# Side-chain swaps in a minibinder against a Gemmatimonadaceae cytochrome c family protein

The surface covered by the binder was mostly helical, with a little strand and loop, and mixed aromatic and aliphatic side chains with histidines and aspartates. The target was a cytochrome c family protein from Gemmatimonadaceae, possibly a single domain of it. All structures and changes in binding described here were computed, not measured.

Target sequence: MRTTLALLLLVAAPLHAQHHHADTAFASMQARGKTAMGVDQYASSHRFDTLADGGRIALVSGRDDSAAVAAIRTHFRTIAAAFARGDFATPGFVHDGPVPGTRVMAEKRSAITYEARDLPRGGELRIRTGDPEARKAIAEFLAFQRREHRSGGRRDD

Starting binder, 86 residues: MEPKYPFRLKLSLGLDRRTLLVQLGPYLFIVQFSKEEVEEARRLYRRVREAAEAIASAPTLEEGIEELERLIRGKDVEYLPFEFAI

Folding the sequences together gives this model.
């Protein structure tokens, strides 16, 4: 039943300054391949907070693992730049389809700011807007992400 | 419980037609190309797709990653645990 679905999916259809660093991180990931296969359930470590002026996404590694922390921080910088351009291909790929809110976030991208910040052992993406329709779309996006990652997060009080 | 099974391999060319997204097991690889390299991105997508069975059926994840790495070597690549991605 569920085991069969996990077997195989093939879908027909992702920094020059980072070439050396990416190669180093890739080699490090290969060396840790057994560990990565084993256990890490970082999905439940995400926080997707809906805020009065937009939202916040955070991920902190539960392990003292400099390669994991670097990967988290790089990813938040990558998605901050992509979302600012209205590009939501990564969430569409990760979640196997259209992601709620992203059409409006792309349309309203000039009214939204995305800021990647480092946290101890992780990173965050701060999302701000003064546009009510963008705010609604951001809330829909964050709610979807909380469900998909099975994670906690605060709704706007 | 169950015998060994192939690693999950999923790939897509992004909407900009120059971002290749590849999931191999627990990892996500995002390969970036410049605006002038759309055809190179399409060719790499094809090469990965043609190698997909070999990559996904490798005896170990490490061997599958080595095969994928050989194809994407020299490119601008971000990679991370798939569960980190949003």
């Amino acid at each position: 039943m569920r085991t069969t679905l996990a077997l195989l999916l093939l879908v027909a259809a992702p920094l020059h300054a980072q070439h050396h660093h990416a190669d180093t991180a890739f080699a490090s990931m290969q060396a840790r391949g057994k560990t990565a296969m084993g256990v890490d359930q970082y999905a439940s470590s995400h926080r997707f907070d809906t805020l009065a002026d937009g939202g916040r996404i955070a991920l902190v590694s539960g392990r003292d693992d400099s390669a994991a922390v670097a990967a988290i921080r790089t990813h938040f910088r990558t998605i901050a730049a992509a979302f600012a351009r209205g590009d939501f291909a990564t969430p569409g790929f990760v979640h196997d389809g259209p992601v709620p809110g992203t059409r409006v976030m792309a349309e309203k991208r000039s009214a939204i700011t995305y800021e990647a910040r480092d946290l101890p052992r992780g990173g965050e993406l701060r999302i701000r807007t003064g546009d009510p329709e963008a705010r609604k779309a951001i809330a829909e996006f964050l709610a979807f992400q909380r469900r998909e990652h099975r994670s906690g997060g605060r709704r706007d009080d | 419980m169950e015998p060994k099974y192939p690693f999950r391999l999923k790939l897509s060319l992004g909407l900009d037609r120059r971002t290749l997204l590849v999931q191999l097991g627990p990892y996500l690889f995002i390969v970036q190309f410049s605006k002038e390299e759309v055809e190179e991105a399409r060719r790499l997508y094809r090469r990965v797709r043609e190698a997909a069975e070999a990559i996904a059926s490798a005896p170990t994840l490490e061997e599958g990653i080595e095969e994928l790495e050989r194809l994407i070597r020299g490119k601008d690549v971000e990679y991370l645990p798939f569960e980190f991605a949003i």

Initially, the binder's first three strands lay against target F93, while binder R8 and K10 formed salt bridges with target D96. Binder E78 hydrogen-bonded to target H75 and T78, and the tail residues F84 and I86 rested among hydrophobic target side chains. Each mutant was compared with the parent sequence, meaning the best design up to that point. All swaps were in the binder.

## 1. G14→S

With G14→S swapped in, the design ended up a stronger predicted binder. The loop glycine had grazed target A89, and serine lightly touched both A89 and D87. The binder shifted, and its T19 gained a hydrogen bond to target D87, although its R18 approached the like-charged target R85. Serine may have helped by restricting a flexible loop. This mutant became the parent sequence.

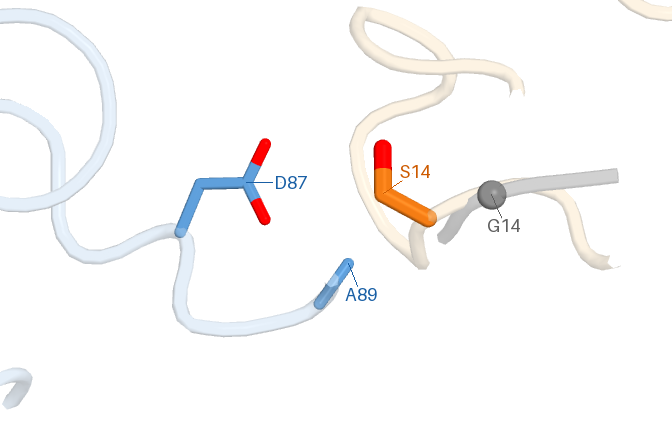
G14→S beside target D87 and A89, with the old side chain in gray, the new one in orange and target residues in blue. The close-ups each come from a single predicted structure, whose polar contacts are dashed; the text goes by what most predictions agree on, which may be fewer bonds.

## 2. E69→L

For predicted binding, E69→L was inconsequential. In the second helix, leucine packed against target F26, which glutamate had only brushed, and binder F84 gained contact with target S44. Leucine suits an aromatic neighbor, but the extra packing brought no evident benefit, and E69 stayed.

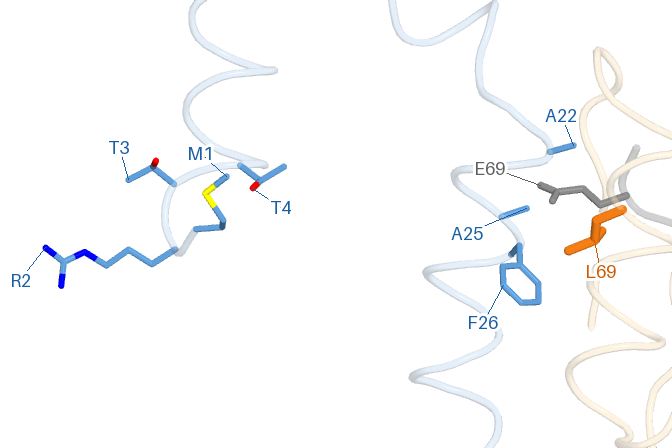
E69→L with target A22, A25 and F26.

## 3. F7→W/E83→V

The change F7→W/E83→V left the modelled hold on the target neither tighter nor looser. Neither aromatic at loop position 7 made lasting contact. In the tail, E83 had skimmed target Y42 and H46, whereas valine skimmed only H46. The binder moved, and its I65 lost target M29. Neither swap was kept.

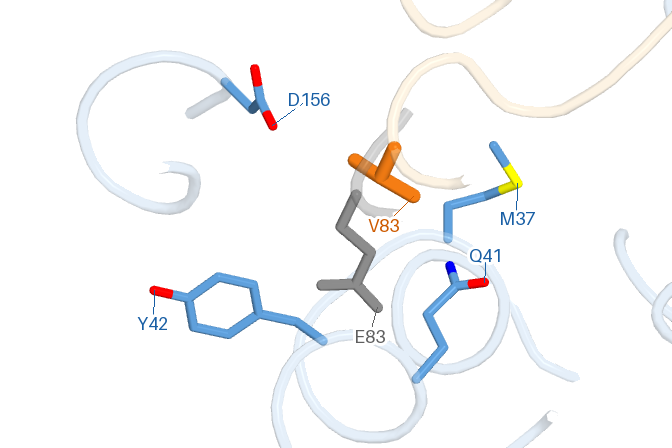
E83→V with target M37, Q41 and Y42.

## 4. A85→M

Swapping in A85→M gave a far weaker predicted binder. This tail alanine had sat lightly against target H46, H75, V94 and H149. Methionine pressed on H75 and V94, and the binder shifted. Its I86 reached target F83 but lost a backbone hydrogen bond to target H75, and its E78 left target T74. The longer side chain probably pushed the tail out of place, and A85 was retained.

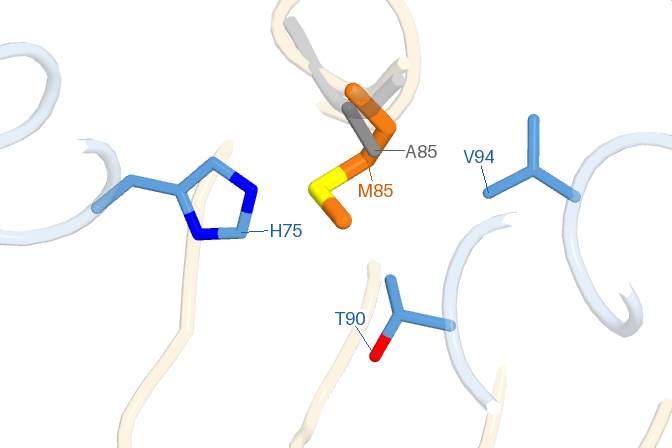
A85→M with target H75, T90 and V94.

## 5. R70→K

R70→K made no real difference to computed binding. Both residues are positively charged, and neither engaged the target consistently from this spot in the second helix. The parent sequence stood.

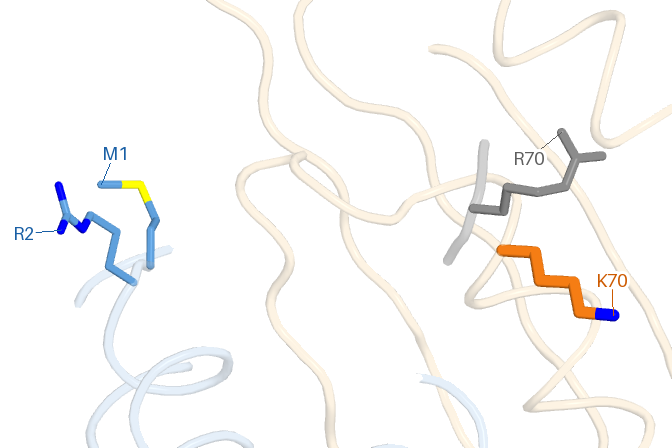
R70→K with target M1 and R2.

## 6. E69→D/L80→I

After E69→D/L80→I, the predicted grip was about the same. Aspartate traded a faint contact with target F26 for a salt bridge to target R32. On the fourth strand, isoleucine lay against target H75 as leucine had. The binder also shifted, bringing its Q32 onto target T78. These new contacts gave no net gain, and the pair was dropped.

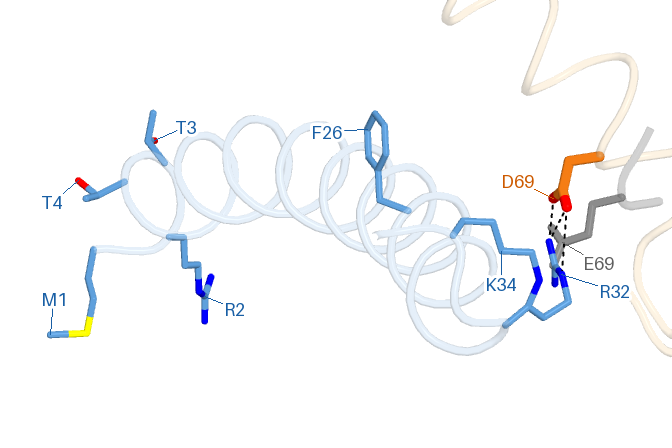
E69→D with target F26, R32 and K34.

## 7. I65→P/E83→I

With I65→P/E83→I, the design was predicted to bind much more weakly. I65 had packed against target F26 and M29, while proline made no lasting contact. Isoleucine at 83 settled against target V39 and A43, replacing light contacts with Y42 and H46. The binder moved, and its F29 lost target M29. Proline may have disrupted the second helix, since it lacks a backbone NH, but neither swap was tested alone. Both were discarded.

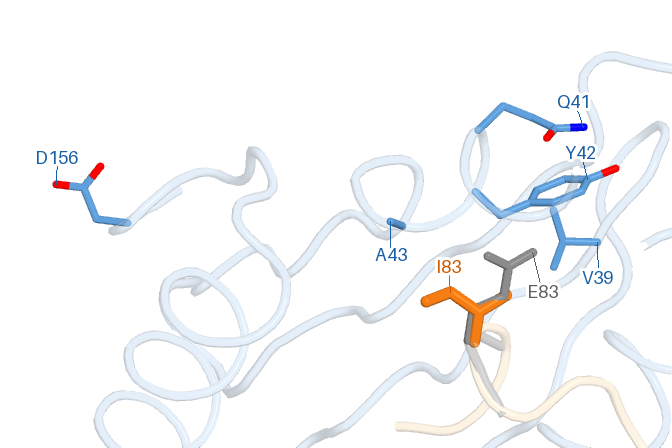
E83→I with target V39, Y42 and A43.

## 8. E83→S

For modelled binding, E83→S was of little consequence. Serine grazed target H46 and H149 instead of Y42 and H46. Binder I65 lost target M29, and binder F84 lost target Y42, without apparent cost. The charge at 83 seemed dispensable, though the parent sequence kept it.

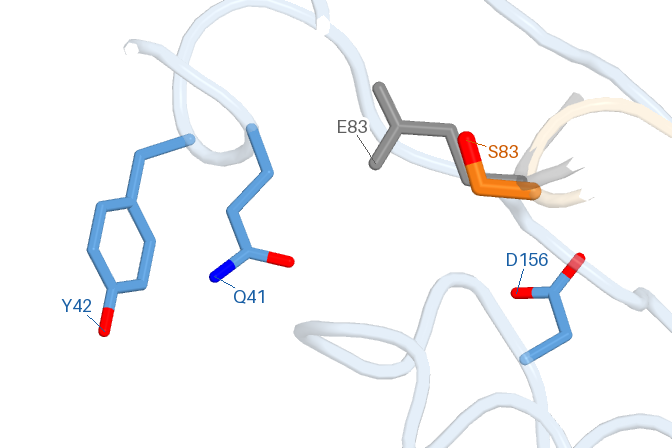
E83→S with target Q41 and Y42.

## 9. R73→V

The change R73→V neither tightened nor loosened the computed hold. The loop arginine had no stable partner, and valine only brushed target A22. As the binder shifted, its F29, I65 and Y79 all left target M29, suggesting that packing there contributed little. The swap was not carried forward.

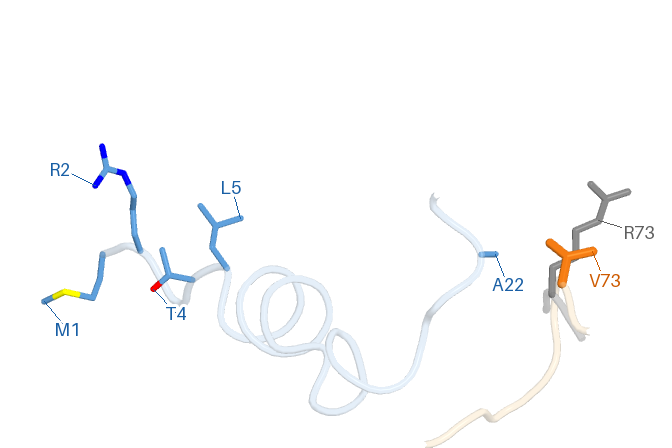
R73→V with target L5 and A22.

## 10. K10→R/Y79→K

Swapping in K10→R/Y79→K produced a stronger predicted binder. On the first strand, arginine did what lysine had done: it packed on target F93, hydrogen-bonded to that residue's backbone and formed a salt bridge with target D96. On the fourth strand, Y79 had rested on target M29, whereas lysine just touched target A71. In the new placement, binder I86 gained target F83, and binder F29 and I65 lost target M29. A better-seated tail may have contributed, but neither swap could be credited alone. Both entered the parent sequence.

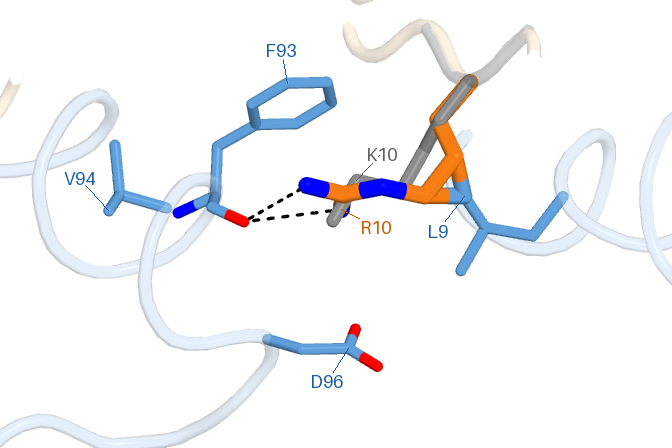
K10→R with target F93, V94 and D96, the old binder laid onto the new pose.

## 11. R10→Q

R10→Q was harmful to predicted binding. Glutamine lay against target F93 and F26, but lost the salt bridge to D96 and the hydrogen bond to the F93 backbone. The binder shifted, and its E83 met target V39. Added packing apparently could not replace the polar contacts of a long, positive side chain, so R10 stayed.

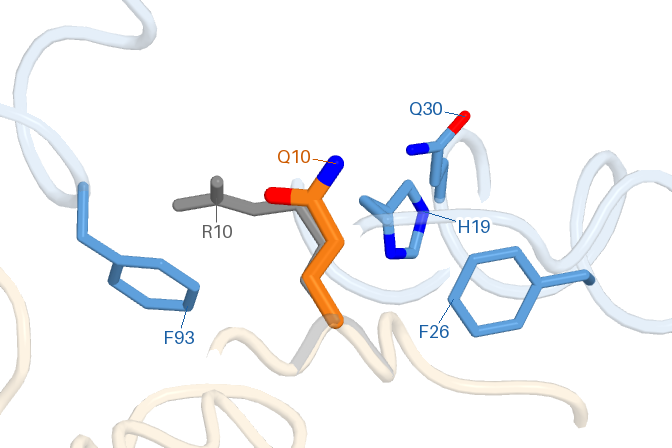
R10→Q with target F26, Q30 and F93, the old binder laid onto the new pose.

## 12. L9→F

Following L9→F, the expected hold was essentially unchanged, despite some movement of the binder. Neighboring side chains on a strand generally point opposite ways, and unlike R10, neither residue at 9 kept contact with the target. L9 remained.

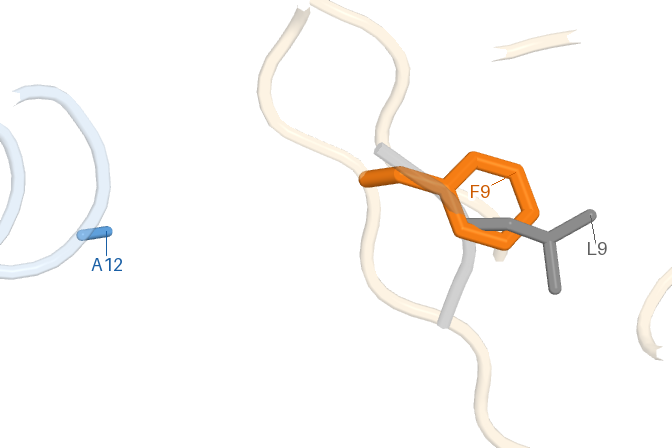
L9→F with target A12.

## 13. R10→H/L21→F

With R10→H/L21→F, the design ended up a weaker binder in the model. Histidine, shorter and mostly uncharged, still packed on target F93 but lost the backbone hydrogen bond and the bridge to target D96. On the second strand, phenylalanine covered target A89, T90 and F93, as leucine had. The binder shifted, breaking hydrogen bonds from its T19 to target D87 and its Q32 to target R85. The decline resembled that of R10→Q, though L21→F may have shared in it. Neither swap was kept.

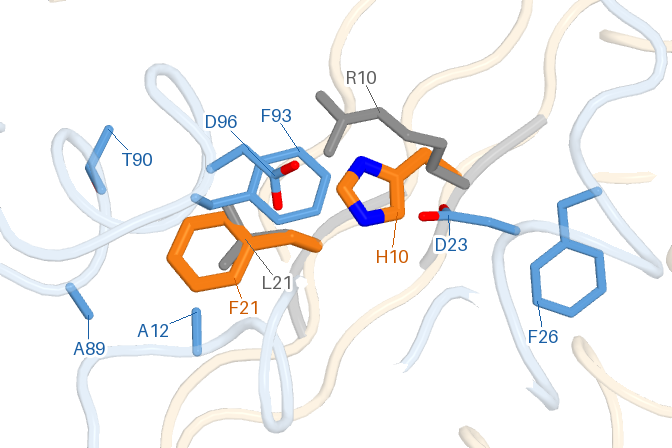
R10→H/L21→F with target A89, T90, F93 and D96, the old binder laid onto the new pose.

## 14. R10→Y/L15→N

For predicted binding, R10→Y/L15→N was very harmful. The mutant could not be placed reliably on the target, so its contacts were unknown. Loop residue L15 had made no regular contact, while tyrosine could not reproduce arginine's salt bridge to target D96. That loss plausibly mattered, but an altered loop might have too. The parent sequence was unchanged.

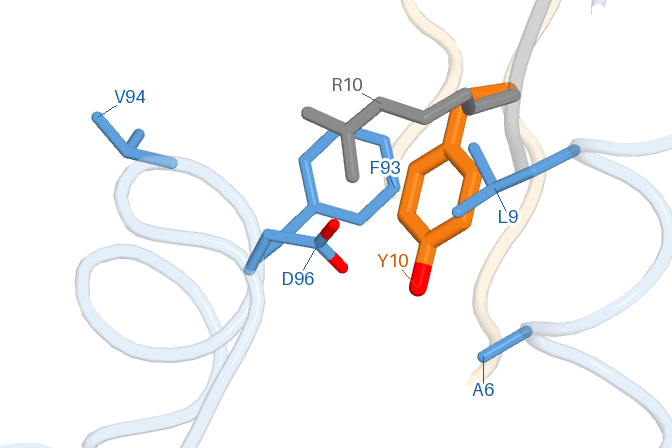
R10→Y with target F93, V94 and D96, the mutant laid onto the earlier design's pose.

## 15. R10→L/E83→L

The change R10→L/E83→L made the predicted hold far looser. Again, no trustworthy binding position emerged. E83 had only skimmed target A43, H46 and H149, whereas R10 had bonded to target F93 and D96 through polar groups that leucine lacks. Position 10 was the likelier cause, although the swaps were not separated. Both were set aside.

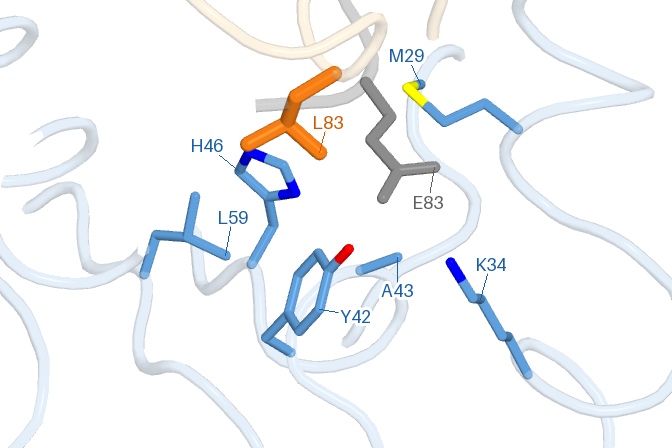
E83→L with target Y42, A43 and H46, the mutant laid onto the earlier design's pose.

## 16. Y5→F

With Y5→F swapped in, the design was expected to bind much like the parent sequence. The binder shifted, but this loop position had no steady target partner with or without the hydroxyl. Y5 was retained.

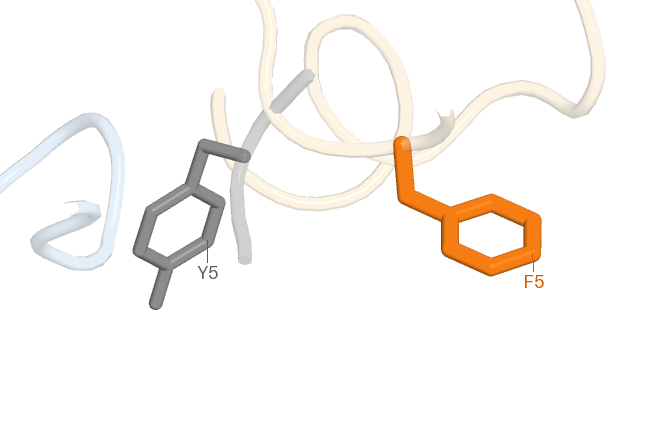
Y5→F, with the old binder laid onto the new pose and no target residue near enough to be drawn.

## The resulting design

The best design was mutant 10, carrying K10→R/G14→S/Y79→K. It was predicted to bind better than the starting design, with a confidently modelled interface.

Final sequence: MEPKYPFRLRLSLSLDRRTLLVQLGPYLFIVQFSKEEVEEARRLYRRVREAAEAIASAPTLEEGIEELERLIRGKDVEKLPFEFAI

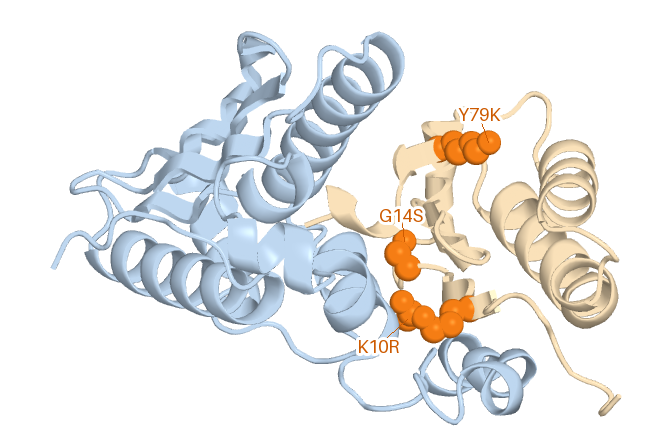
The final complex, with the target in pale blue, the binder in pale orange and side chains that differ from the start as orange spheres.

## What the target wanted from a binder

The predictions favored a long, positive side chain at binder position 10, able to lie along target F93, bond to its backbone and reach target D96. Lysine and arginine both did so, and every mutant with neither there fared worse. Binder S12, L21, Q23 and L28 completed the cover over target F93. Serine was preferred to glycine at binder position 14, accompanied by a hydrogen bond from binder T19 to target D87.

The binder's C-terminal stretch carried the other main contacts. Its E78 hydrogen-bonded to target H75 and T78, while its L80 and F82 met target H75 and V94, respectively. Binder F84 packed among target Y42, L59, A68 and I72, and binder I86 among target F48, I57, I79 and F83, with backbone hydrogen bonds securing both. Large hydrophobic side chains appeared to suit 84 and 86, although no alternatives were tried.

The predictions argued against removing the positive charge at binder position 10, adding bulk at 85 and, less certainly, putting proline in the second helix. Extra contacts from binder position 69 brought no gain, and packing on target M29 appeared expendable.